# Nanobody mutations at an interface with kinesin light chain

The target is kinesin light chain from Rotaria, possibly a single domain of it.

Target sequence: MGEYSKALSSYERSLEIKKIALPPNHPDLASSYVNIGTVYAKKGEYSKALSSYERSFEIRKIALPPNHPDFAQSYNNIAVVYDNMGEYSKALTYYEKAQEIWKKSLPPTHPHIAMVKTNIEDVKKKM

Starting nanobody, numbered sequentially rather than by an antibody scheme: QVQLQESGGGSVQAGGSLRLSCVASGSISSLYRMDWYRQAPGKQRELVAGIDSDGRTAYGDFVKGRFTISRDNAKNTVYLQMDSLKPEDTAVYYCAAEERLGRFLFYTYWGHGTQVTVSS

All structures here are computed rather than measured, as is every judgment that a mutation strengthens, weakens or maintains binding.

## CDR3 on the target's helices

In trial 1, the CDR3 mutation R103→F ranks worse than the starting design. The arginine forms a salt bridge with target D83, hydrogen-bonds to N84 and Y95, and rests against V80. Phenylalanine can supply neither the charge nor the side-chain hydrogen bonds, a likely cause, although the variant's placement is too uncertain to describe its contacts.

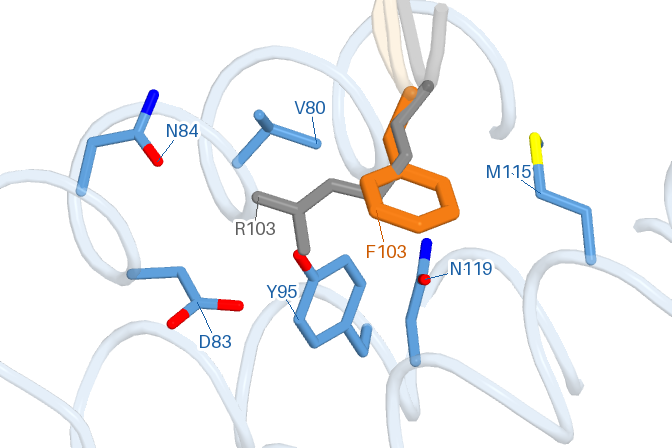
R103→F near target D83, N84 and Y95, with the old side chain gray, the new one orange and target residues blue. Each close-up shows one of several predicted models, with close polar atoms joined by dashes; the description keeps to bonds found in a majority of the models.

Trial 2, L105→N in CDR3, is predicted to bind far more weakly. The leucine lies against target Q73, W102, H112 and M115, while its backbone hydrogen-bonds to N77. No reliable binding mode emerges for the variant. A polar amide is probably a poor substitute for a hydrocarbon beside tryptophan and methionine.

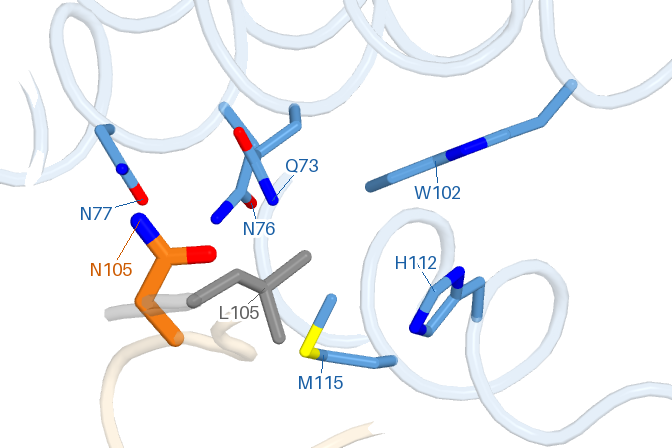
L105→N among target Q73, W102, H112 and M115, with the variant laid onto the earlier pose.

## CDR1 and CDR2 at the target's T109–H110 loop

Trial 3 makes R33→V in CDR1, which ranks far better and becomes the incumbent. The arginine hydrogen-bonds to target H110 and leans on both H110 and P111, whereas valine touches only P111. Nearby, binder D52 now reaches P111 and A58 reaches T109. Binder E98 gains a hydrogen bond to target Q73, though L105 loses contact with H112. The shorter side chain seems to let its neighbors settle against the target, outweighing the lost hydrogen bond.

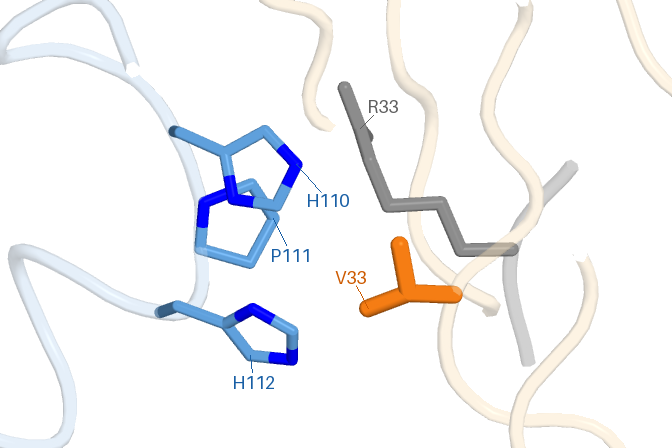
R33→V beside target H110, P111 and H112.

In trial 4, V33→Y is predicted to be very harmful. Tyrosine keeps the contact with target P111 and extends to H112, but binder D35 and framework L47 both lose hold of H110. The ring may take up room that the target loop needs.

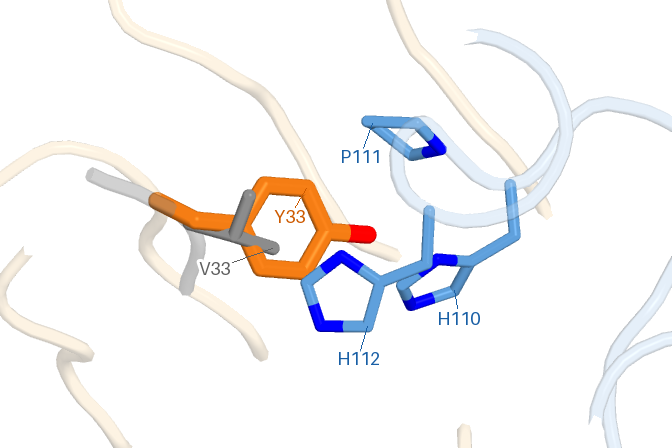
V33→Y beside target H110, P111 and H112.

The CDR2 mutation D52→Y, trial 5, ranks far worse than the incumbent. Aspartate touches only target P111, while tyrosine adds contact with H110 and a hydrogen bond to the T109 backbone. Farther away, binder Y107 loses target V34 and binder Y109 loses its hydrogen bond to N35. The local gains do not explain the result, though added bulk or lost charge may contribute.

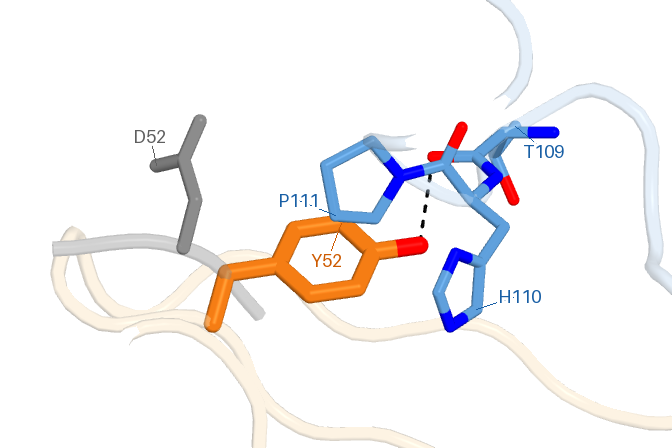
D52→Y next to target T109, H110 and P111.

Trial 6, Y32→V in CDR1, is predicted to bind much worse. The tyrosine only grazes target P111, H112 and M115, and valine makes no lasting contact. Binder V33 also comes away from P111, suggesting that the tyrosine helps position its neighbor.

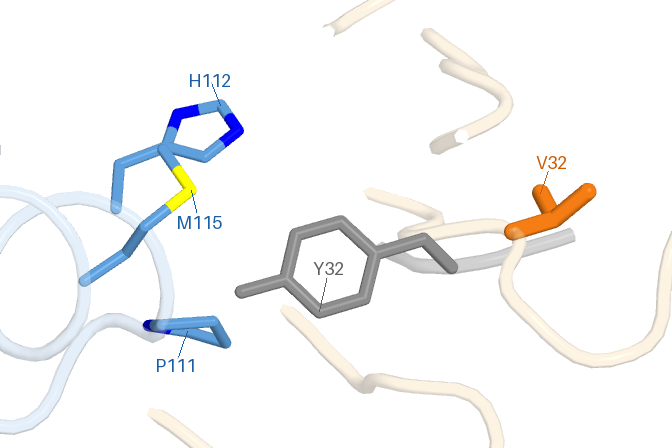
Y32→V near target P111, H112 and M115.

In trial 7, A58→S in CDR2 ranks worse. Both residues sit against target T109 and H110, so the hydroxyl may be enclosed without gaining a hydrogen-bond partner. In CDR3, L105, Y107 and Y109 also lose contacts with target Q73, V34 and N35, respectively.

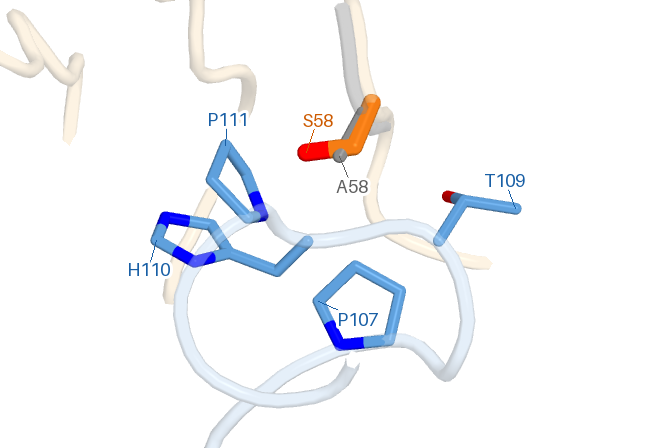
A58→S alongside target P107, T109, H110 and P111.

Trial 8 introduces V33→F, predicted to bind far more weakly. Like tyrosine, phenylalanine spans target P111 and H112, but here the H110 contacts survive. Neither tyrosine's hydroxyl nor their loss can therefore account for both results. With arginine and both aromatics ranking well below valine, size is the simplest explanation.

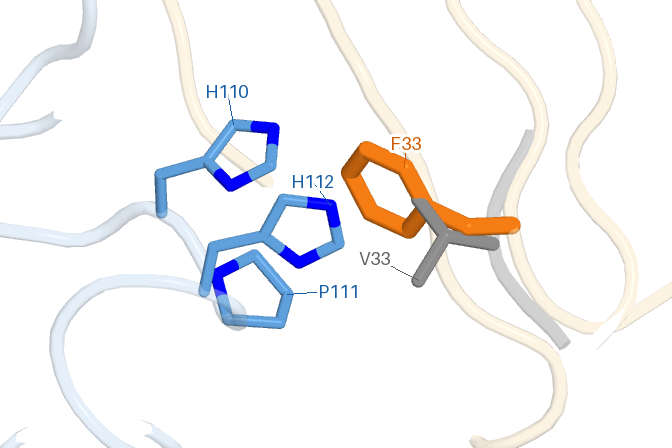
V33→F beside target H110, P111 and H112.

## Hydrogen bonds to target Q73 and H110

In trial 9, the CDR3 mutation T108→V is predicted to be harmful. Threonine hydrogen-bonds to target Q73, whereas the similarly shaped valine only brushes S31, D70 and Q73. The bond from binder Y109 to target N35 also disappears, so the cost cannot be assigned to the Q73 bond alone.

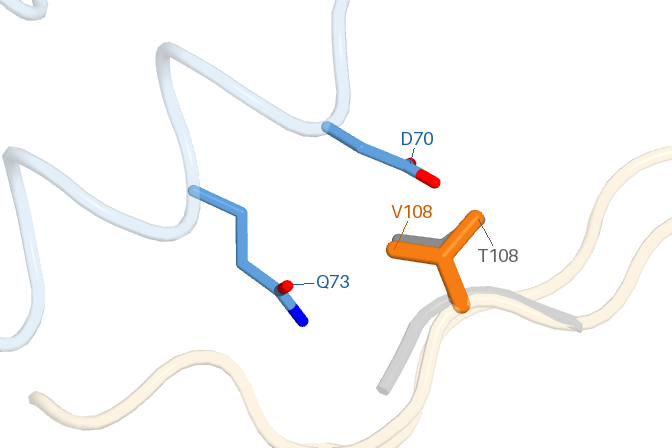
T108→V near target D70 and Q73.

Trial 10, D35→N in the binder's CDR1, ranks worse. Both side chains hydrogen-bond to target H110, but a carboxylate may be the stronger partner for histidine, especially if the ring is protonated. Binder F106 also loses contact with the target's N35.

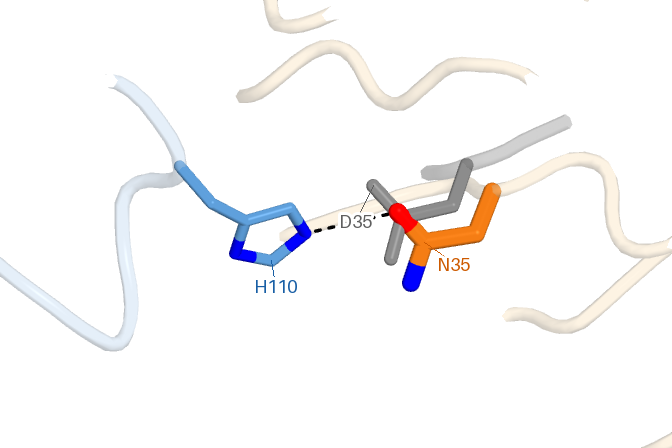
Binder D35→N facing target H110.

## Aromatic side chains of CDR3 and CDR1

The mutation in trial 11, F104→K in CDR3, is predicted to bind worse. Phenylalanine covers a nonpolar patch of target A41, V80 and V81. With lysine the nanobody shifts, and the new side chain contacts V80 and N119 and forms a salt bridge with D83, close to the like charge of target K126. Binder R103 loses its contacts with N76 and V80. The salt bridge apparently cannot repay the lost hydrophobic packing and the displacement of CDR3.

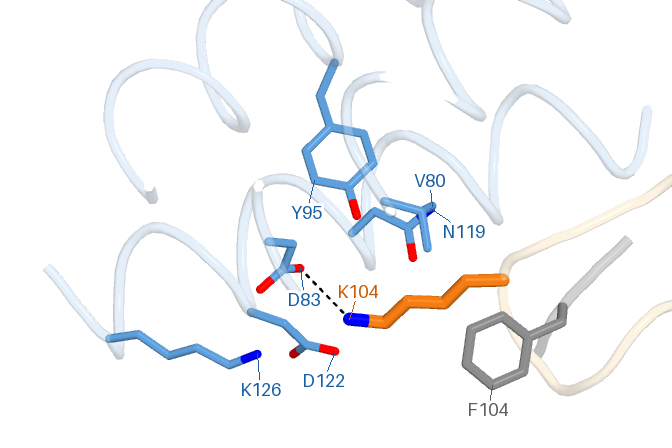
F104→K near target V80, D83, N119 and K126, with the old binder laid onto the new pose.

In trial 12, Y107→L in CDR3 ranks worse. Tyrosine lies along target A30, S31 and V34, with a backbone hydrogen bond to N35. Leucine instead meets Y11, N35 and T38 as the nanobody moves. New salt bridges form elsewhere, but the binder's D52–P111, E98–Q73 and R103–N76 contacts with the target are lost. A purely aliphatic side chain seems unable to hold this part of CDR3 in place.

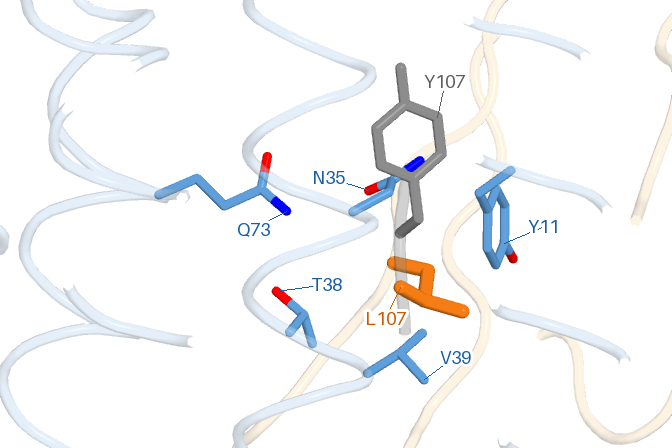
Y107→L near target Y11, N35 and T38, with the old binder laid onto the new pose.

Trial 13, Y32→L in CDR1, is predicted to be strongly harmful. Leucine, like valine, fails to keep tyrosine's light touch on target P111, H112 and M115, yet this time no other contact is lost. The contacts hardly explain so large an effect. The tyrosine may support the shape of CDR1.

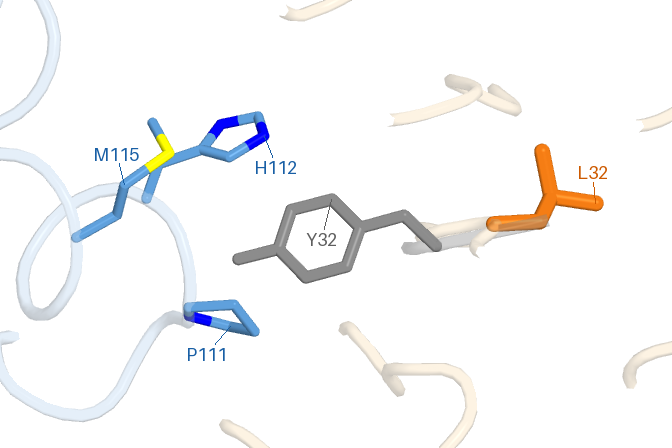
Y32→L near target P111, H112 and M115.

In trial 14, F106→A in CDR3 is predicted to bind more weakly. The backbone hydrogen bond to target Q73 persists, but alanine cannot reach N35 and T38 as the ring does. Leaving that helix surface uncovered probably accounts for the drop.

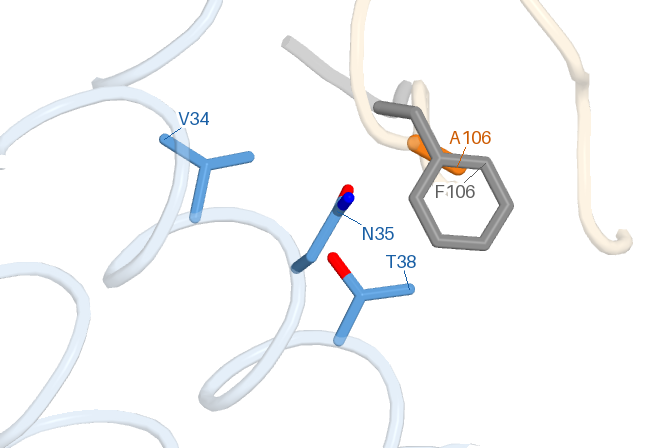
F106→A facing target V34, N35 and T38.

Trial 15 makes Y107→D, which is predicted to bind more tightly and joins R33→V in the incumbent. Aspartate retains contact with target S31 and V34 and the backbone bond to N35. It adds a hydrogen bond to S31 and a salt bridge with R60. Binder E98 also packs against target H112, while Y109 loses its bond to N35. Taken with the leucine result, this suggests that the site rewards polar and charge complementarity more than hydrophobic bulk.

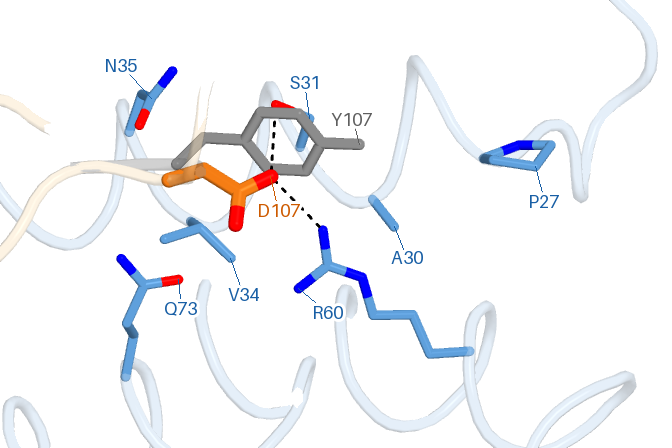
Y107→D among target S31, V34, N35 and R60.

## CDR2 and CDR3 around the central contacts

In trial 16, L101→F in CDR3 is predicted to be harmless, ranking about level with the incumbent, which keeps leucine. Leucine touches target Y4 and K42, and phenylalanine only K42. Either hydrophobic group can plausibly rest on the lysine's aliphatic stem, and the Y4 contact appears dispensable.

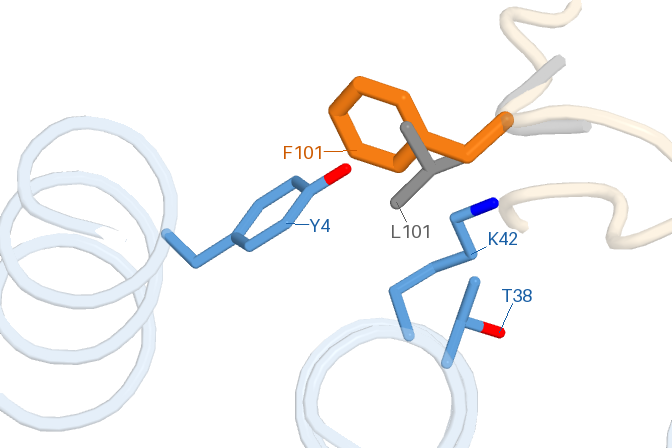
L101→F near target Y4, T38 and K42.

Trial 17, A58→Y in CDR2, ranks far worse. Tyrosine adds target P111 to alanine's contacts with T109 and H110, but the nanobody is displaced. Despite new contacts elsewhere, binder D52 leaves P111 and E98 loses its hydrogen bonds to Q73 and H112. Given the serine result, this position seems best suited to a small, nonpolar residue.

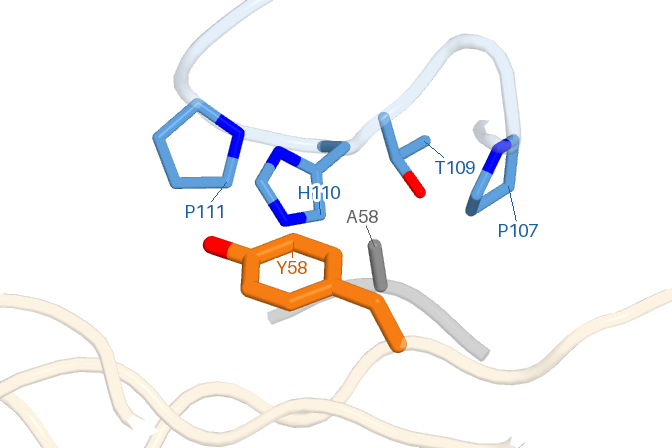
A58→Y alongside target T109, H110 and P111.

In trial 18, T108→V, now made alongside D107, is predicted to be neutral, and the incumbent keeps threonine. Valine again gives up the hydrogen bond to target Q73 and barely reaches that residue, and binder F106 loses its backbone bond to Q73 as well. The same mutation ranked worse alongside Y107, so its cost seems to depend on context. The link from binder D107 to target R60 may steady CDR3 enough to make these bonds less important.

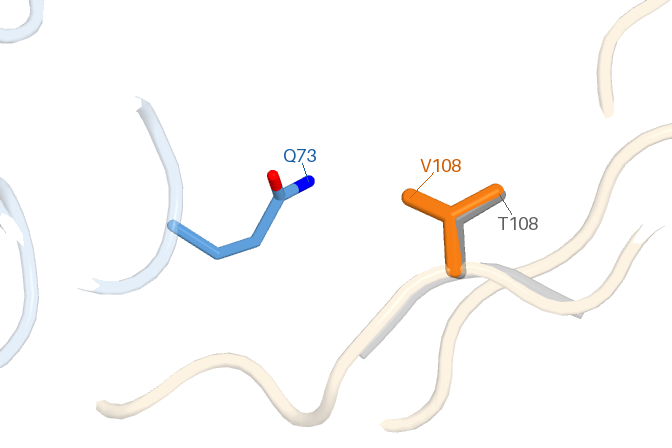
T108→V beside target Q73.

## The interface as a whole

The best design carries R33→V and Y107→D. It ranks far better than the starting nanobody, and its interface is predicted with confidence.

Final sequence: QVQLQESGGGSVQAGGSLRLSCVASGSISSLYVMDWYRQAPGKQRELVAGIDSDGRTAYGDFVKGRFTISRDNAKNTVYLQMDSLKPEDTAVYYCAAEERLGRFLFDTYWGHGTQVTVSS

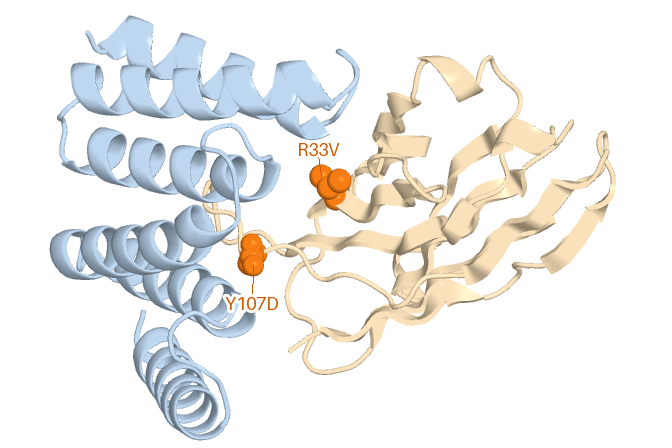
The final complex, with the target pale blue, the binder pale orange and the side chains at binder positions 33 and 107 as orange spheres.

On the target's helices, the predictions favor a CDR3 with a hydrophobic center and charged flanks. Binder F104 covers target A41, V80 and V81, L105 meets W102 and M115, and F106 lies over N35 and T38. On either side, binder R103 pairs with target D83 and binder D107 with target R60. Position 101 accepts leucine or phenylalanine, and position 108 tolerates valine once D107 is present.

Around target T109, H110 and P111, the predictions favor compact side chains: valine at binder position 33, alanine at 58 and aspartate at 35 and 52. Tyrosine is preferred at 32 despite its slight contact. They disfavor aromatic bulk at 33, 52 and 58, even where it adds contacts, as well as polar or truncated replacements in the center of CDR3 and the loss of charge at 35 or 103.